# Mutating a minibinder against a TfoX/Sxy family protein

The starting design is an 80-residue minibinder set against a bacterial TfoX/Sxy family protein. Every structure and binding outcome here is a computational prediction, not a measurement.

Target sequence: MAVSSEYLDYLLEGLAPLGPVGVRRMFSGKGLFLDGMMFAIVIDDELWLKVDGENRPRFLARDLAPFSYQRAGKTATMNYYRAPEEALDSPDVLLDWARSALGAALRARAAQGNPRPPKPTRPRRSRLRT

Starting binder: SEEELKARILKKAFKLAAELFPDAVAREEAEFGGKPLTPEEKKFGKFMINYKIHKKLAKKGFKNVTMEDVKEIVKEVAKQ

Predicted complex (target, then binder):
């Protein structure tokens, strides 16, 4: 599962306006993190973005499918969907779709009863709450 | 019957992977300063391990796979 440095560099440069995006090797893939939340994964030079019920229609409208594999006659899927191809050609598109994924990650954290939602000492950096 | 063979091999492989998964989690946590993995990160780990096991078994061909092959592939993937 190789991820080229050129591919990863493009992603990180385009995502810089989100803040300090971290990359972490995760079980032979790469996870992209912001504020301790994984919002994207990179597998075999393909970008997959976190999805929940709120942003899924955007992906379905573009026929973007979830990451999946076949197991014992069934298809296993994850809540990460393929990024649109134009995101790899345009940092503005990449950033826009990544913000949607970060929104899904924020909602997932809030739904799990995270004792630290949002507001305290941080300025309005968390616009993705909407 | 070919689908039955595939299903049996995958069932055994994924069962062994589940047995090794706690060790895989411990290694991942140790690599990142001992911070516990979240439930989402664990789900991702299980998914990636099973995905890679399936991919390696399919490449070898389910008719050609021995149980020694299964054990070796699962241990290799879970260790990564």
């Amino acid at each position: 599962m190789a991820v080229s440095s050129e591919y990863l560099d493009y992603l990180l440069e385009g995502l810089a306006p989100l803040g300090p995006v971290g990359v972490r090797r995760m079980f032979s893939g790469k996870g992209l993190f912001l504020d301790g939340m994984m919002f994207a994964i990179v597998i075999d030079d393909e970008l997959w973005l976190k999805v929940d019920g709120e942003n899924r229609p955007r992906f379905l409208a573009r026929d973007l499918a979830p990451f999946s594999y076949q197991r014992a006659g069934k298809t296993a899927t994850m809540n990460y969907y393929r990024a649109p191809e134009e995101a790899l050609d345009s940092p503005d598109v990449l950033l826009d779709w990544a913000r949607s994924a970060l929104g899904a990650a924020l909602r997932a954290r809030a739904a799990q009863g995270n004792p630290r939602p949002p507001k305290p000492t941080r300025p309005r950096r968390s616009r993705l709450r909407t | 019957s070919e689908e039955e063979l595939k299903a049996r091999i995958l069932k055994k492989a994924f069962k062994l992977a589940a047995e090794l998964f706690p060790d895989a989690v411990a290694r991942e946590e140790a690599e990142f300063g001992g911070k516990p993995l979240t439930p989402e990160e664990k789900k991702f780990g299980k998914f990636m391990i099973n995905y890679k096991i399936h991919k390696k078994l399919a490449k070898k061909g389910f008719k050609n796979v021995t149980m020694e092959d299964v054990k070796e592939i699962v241990k290799e993937v879970a260790k990564q």

The binder's second helix supplies most of the interface. Its Phe44 sits among target Met26, Met38, Ile41 and Met78, while its Phe47 covers a neighboring patch around target Phe67 and Tyr69. The first helix and connecting loop help enclose target Phe27. Binder Glu31, Glu40 and Glu41 form salt bridges with target Arg25, Lys50 and Arg24, respectively.

## E31K

E31K is predicted to boost binding. This first-helix position gives up its salt bridge with target Arg25, which the lysine only grazes, so the local contacts don't explain the gain. New packing elsewhere may contribute, with binder Glu40 reaching target Met38 and binder Phe44 reaching target Gly29. This mutant becomes the baseline.

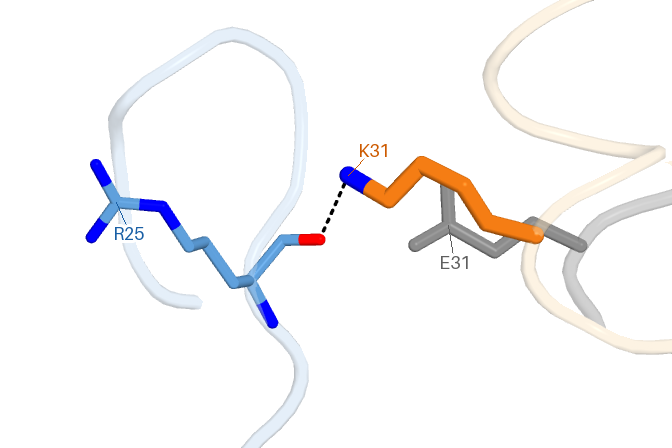
E31K beside target Arg25, with the old side chain gray, the new one orange and the target blue. Dashes in these pictures mark polar contacts in a single prediction; the text goes by what most predictions agree on, which may be fewer bonds.

## K31N + F32W

With K31N + F32W, predicted affinity falls sharply. Asn31 makes no lasting contact with the target, while Trp32, in the binder's loop, leans on target Arg24 as the phenylalanine did. Binder Glu40 also slips away from target Met38. Neither mutation can be blamed individually, and both are dropped.

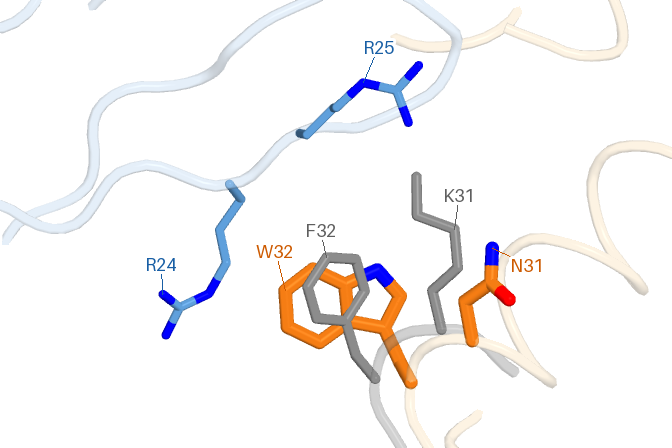
K31N + F32W with target Arg24 and Arg25.

## F44V + Q80G

F44V + Q80G leaves predicted binding about the same. Valine keeps target Met38, Ile41 and Met78, losing Met26 and Gly29 but adding Tyr80. At the binder's C-terminus, glycine gives up a hydrogen bond to target Ser28. Binder Met48 now reaches target Gly29 and Ile41, perhaps compensating for the missing ring. The baseline stays.

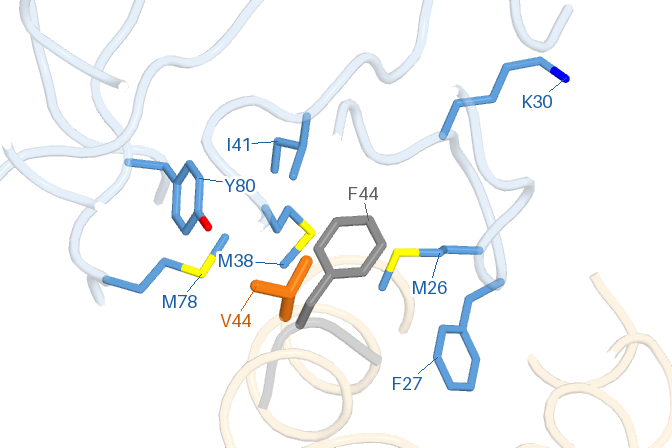
F44V among target Met26, Met38, Ile41, Met78 and Tyr80.

## E40Q + Q80A

Predicted binding is greatly reduced by E40Q + Q80A. Binder Glu40 pairs with target Lys50, hydrogen-bonds to Tyr80 and touches Met38; neutral glutamine loses all of this, merely brushing target Ala108 and Gln112. The terminal alanine loses the bond to target Ser28. The missing carboxylate is a plausible cause, though the pair doesn't isolate it.

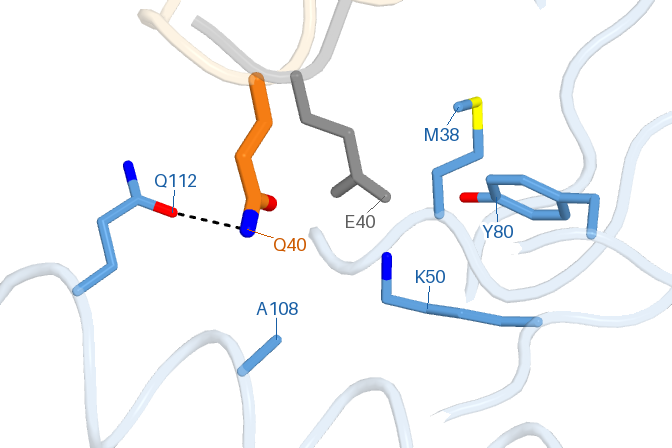
E40Q with target Met38, Lys50, Tyr80, Ala108 and Gln112.

## F47Y

F47Y is predicted to diminish binding. The binder's ring still meets target Phe67 and Tyr69 but loses Ser68, Ala76, Thr77 and Met78. Tyrosine adds only a hydroxyl, which suggests that this largely nonpolar patch lacks the room or a hydrogen-bonding partner for it.

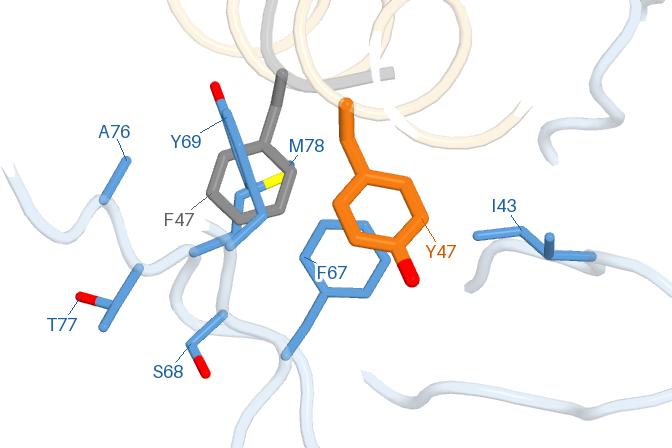
F47Y against target Phe67, Ser68, Tyr69, Ala76, Thr77 and Met78.

## K52H

Predicted binding is essentially unchanged with K52H. On the second helix, histidine stays against target Ser28 but loses lysine's hydrogen bond to its backbone. That bond appears to matter little, and the baseline keeps Lys52.

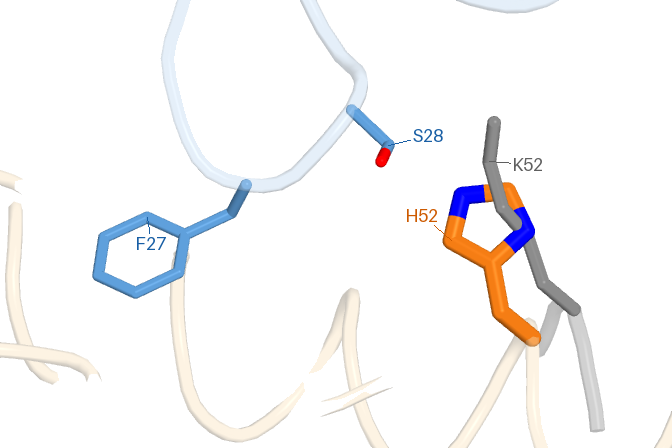
K52H near target Phe27 and Ser28.

## E41W

Predicted affinity falls steeply with E41W. In the baseline, Glu41 forms a salt bridge with target Arg24 and lies against Met26 and Phe33. The mutant cannot be placed reliably on the target, so its contacts are unknown. Tryptophan may simply be too bulky here.

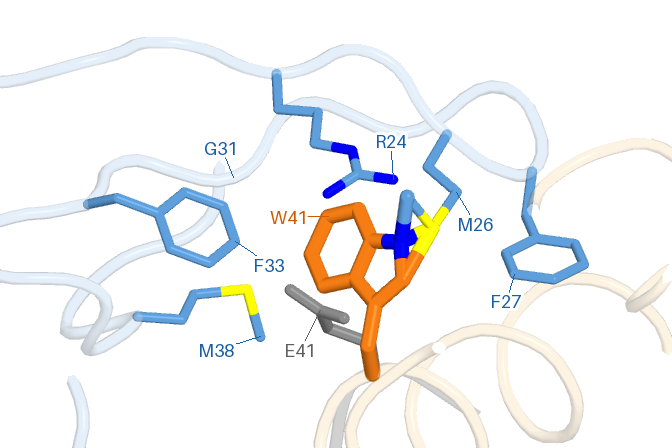
E41W with target Arg24, Met26, Phe27, Phe33 and Met38.

## E41M

E41M improves predicted binding. Methionine keeps the contacts with target Met26 and Phe33 while giving up the salt bridge to Arg24. A flexible, uncharged chain probably suits those hydrophobic neighbors better than a carboxylate does. E41M joins E31K in the baseline.

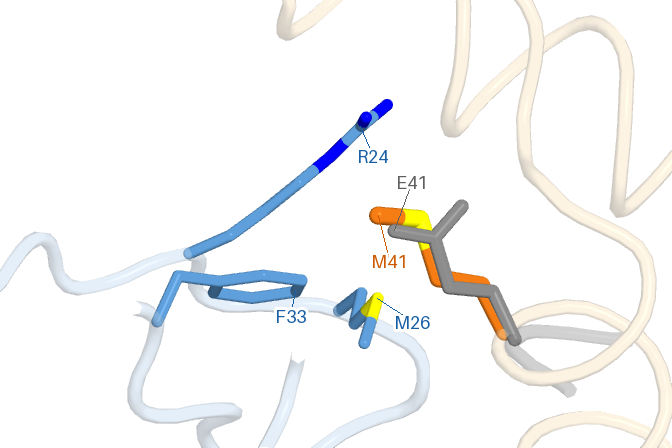
E41M beside target Arg24, Met26 and Phe33.

## K6E + Y51M

Predicted affinity rises with K6E + Y51M. Binder Lys6 had no stable partner, whereas Glu6 touches target Ala72 and hydrogen-bonds to its backbone; binder Glu3 now meets the same residue. Met51 retains tyrosine's contacts with target Phe67 and Tyr69. The first helix's new hold on this target loop could explain the gain, but either mutation may contribute. Both enter the baseline.

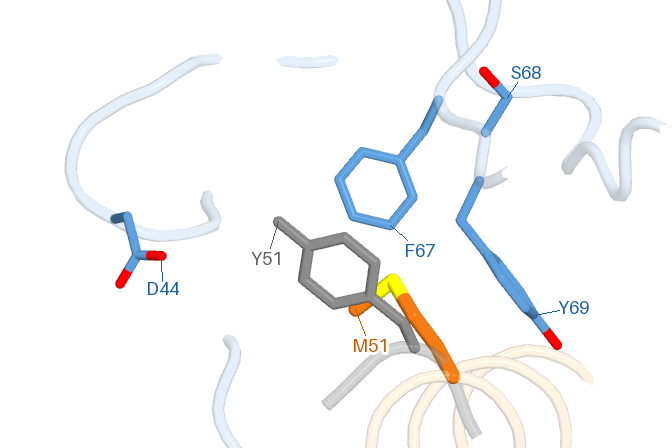
Y51M with target Asp44, Phe67, Ser68 and Tyr69.

## M41Y

M41Y is predicted to diminish binding severely. Tyrosine keeps target Met26 and Phe33, adds Arg24 and Phe27, and hydrogen-bonds to the Arg25 backbone. However, binder Glu28 loses its bond to target Phe27, and binder Lys35 its backbone bond to target Arg24. The ring seems to gain contacts at its neighbors' expense, consistent with the tryptophan result.

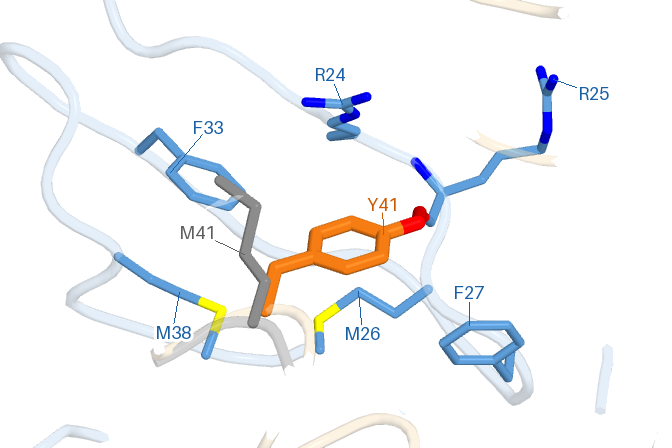
M41Y among target Arg24, Arg25, Met26, Phe27 and Phe33.

## I49R + M51I

For I49R + M51I, predicted binding is much reduced. Binder Ile49 rests on target Phe27, but arginine finds no steady partner. Ile51 still meets target Phe67 and Tyr69, while the first helix loses its hold on target Ala72. Replacing a hydrophobic contact with a charge may be costly, though the mutations' effects can't be separated.

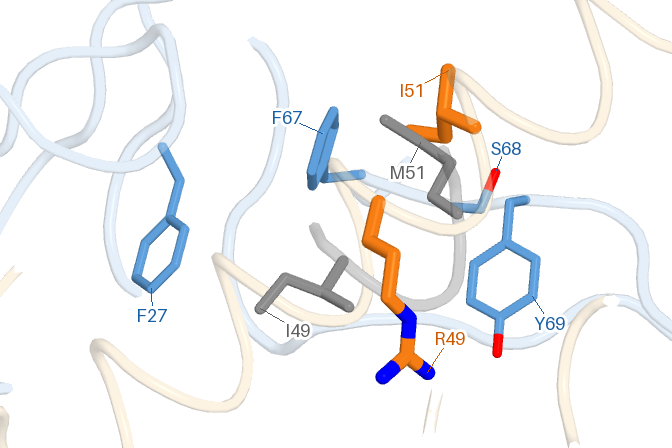
I49R + M51I with target Phe27, Phe67, Ser68 and Tyr69.

## K35G + E40S

Predicted affinity falls a long way with K35G + E40S. No dependable binding arrangement emerges, so any explanation is tentative. Serine is uncharged and probably too short to replace Glu40's links to target Lys50 and Tyr80. Glycine may also loosen the binder loop whose backbone bonds to target Arg24.

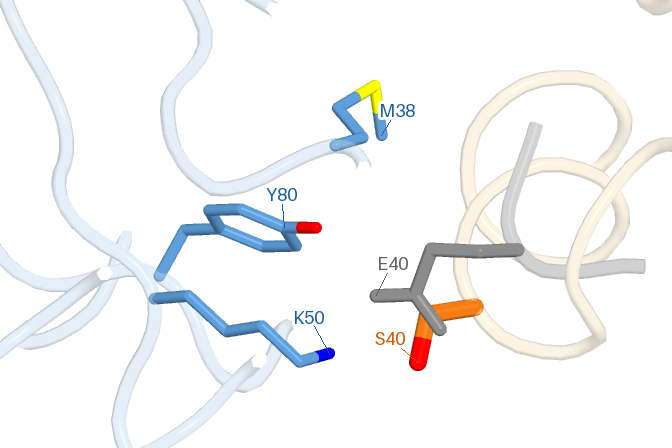
E40S, overlaid on the baseline's pose, with target Met38, Lys50 and Tyr80.

## F44I

F44I strongly reduces predicted binding. Isoleucine keeps target Met26, Met38, Ile41 and Met78, trading Phe27 for Tyr80. Elsewhere, binder Lys31 approaches the like charge of target Arg25, and binder Leu10 leaves target Arg71. Losing the ring can't be the whole explanation, since valine was tolerated alongside Q80G on an earlier baseline.

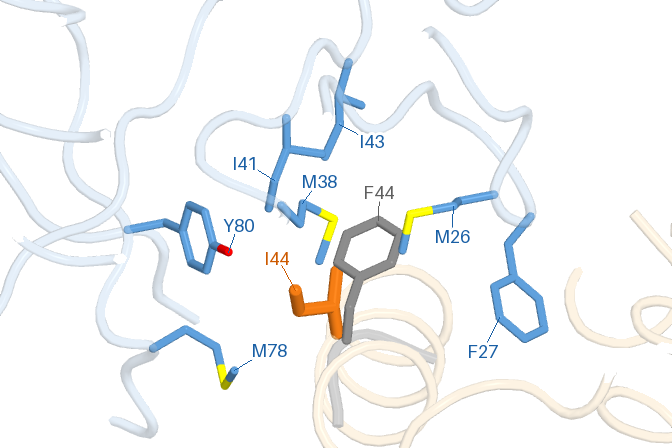
F44I among target Met26, Phe27, Met38, Ile41, Met78 and Tyr80.

## F14E

F14E makes little difference to predicted binding. On the first helix, phenylalanine lies against target Arg71, and glutamate forms a salt bridge with it instead. Arginine can partner either rings or acids, and here the exchange looks even. The baseline retains Phe14.

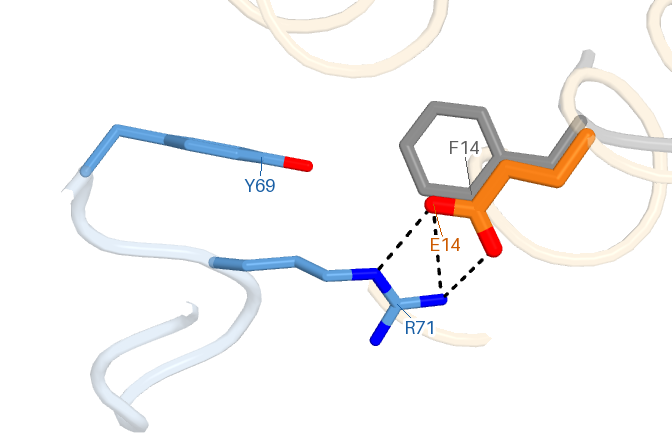
F14E beside target Tyr69 and Arg71.

## E28L

With E28L, predicted binding is reduced. Leucine still touches target Met26 and Phe27 but cannot reproduce glutamate's hydrogen bond to the Phe27 backbone. Binder Lys35 also ends up near positively charged target Arg24. Packing alone appears insufficient at this first-helix position.

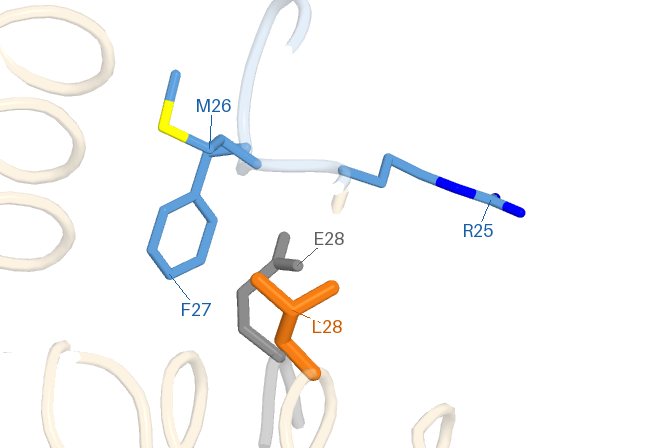
E28L with target Arg25, Met26 and Phe27.

## M41Q

Predicted affinity holds roughly steady with M41Q. Glutamine meets target Met26 and Phe33 as methionine does, suggesting that a slender, neutral chain matters more here than hydrophobicity itself. The baseline keeps Met41.

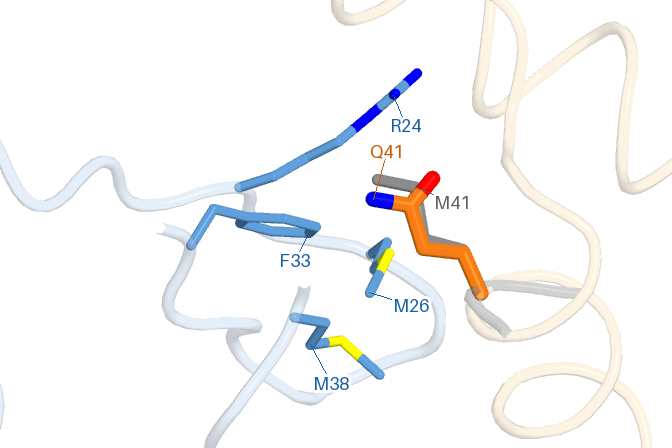
M41Q near target Arg24, Met26, Phe33 and Met38.

## E31K + E41M + K6E + Y51M

The best design overall carries these four mutations. Its predicted binding is greatly improved over the start, and its interface is modelled with confidence.

Final binder: SEEELEARILKKAFKLAAELFPDAVAREEAKFGGKPLTPEMKKFGKFMINMKIHKKLAKKGFKNVTMEDVKEIVKEVAKQ

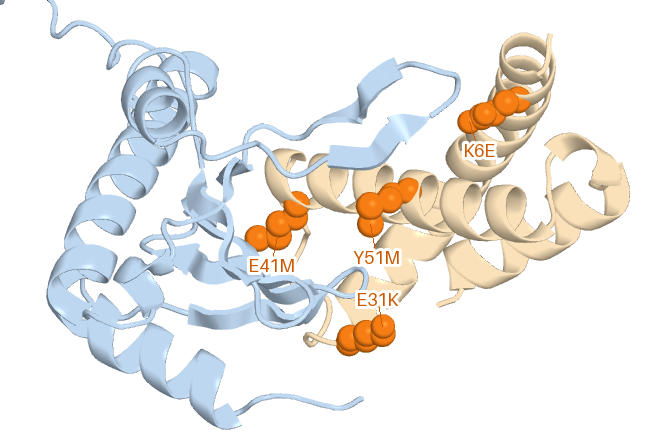
The final complex, with the target pale blue, the binder pale orange and the mutated side chains as orange spheres.

## What this target wants

The predictions favor a hydrophobic face on the binder's second helix. Phe44 occupies the target's methionine-rich patch, Phe47 spans target Phe67, Tyr69 and Met78, and binder Met48, Ile49 and Met51 extend the packing. Isoleucine at 44 and tyrosine at 47 are disfavored. Binder position 41 does best with a flexible, neutral chain, methionine or glutamine, and poorly with bulky aromatics.

Around that face, the predictions favor well-placed polar contacts: binder Glu28 to the backbone of target Phe27 and, on the evidence of paired mutations only, Glu40 to target Lys50 and Tyr80, and Glu6 to target Ala72. Not every salt bridge is worth keeping, since lysine is preferred over glutamate at binder position 31, while position 14 accepts either a ring or an acid.

Above all, the predictions argue against removing those polar anchors, crowding position 41, or adding polar groups to the hydrophobic patch around binder Phe47.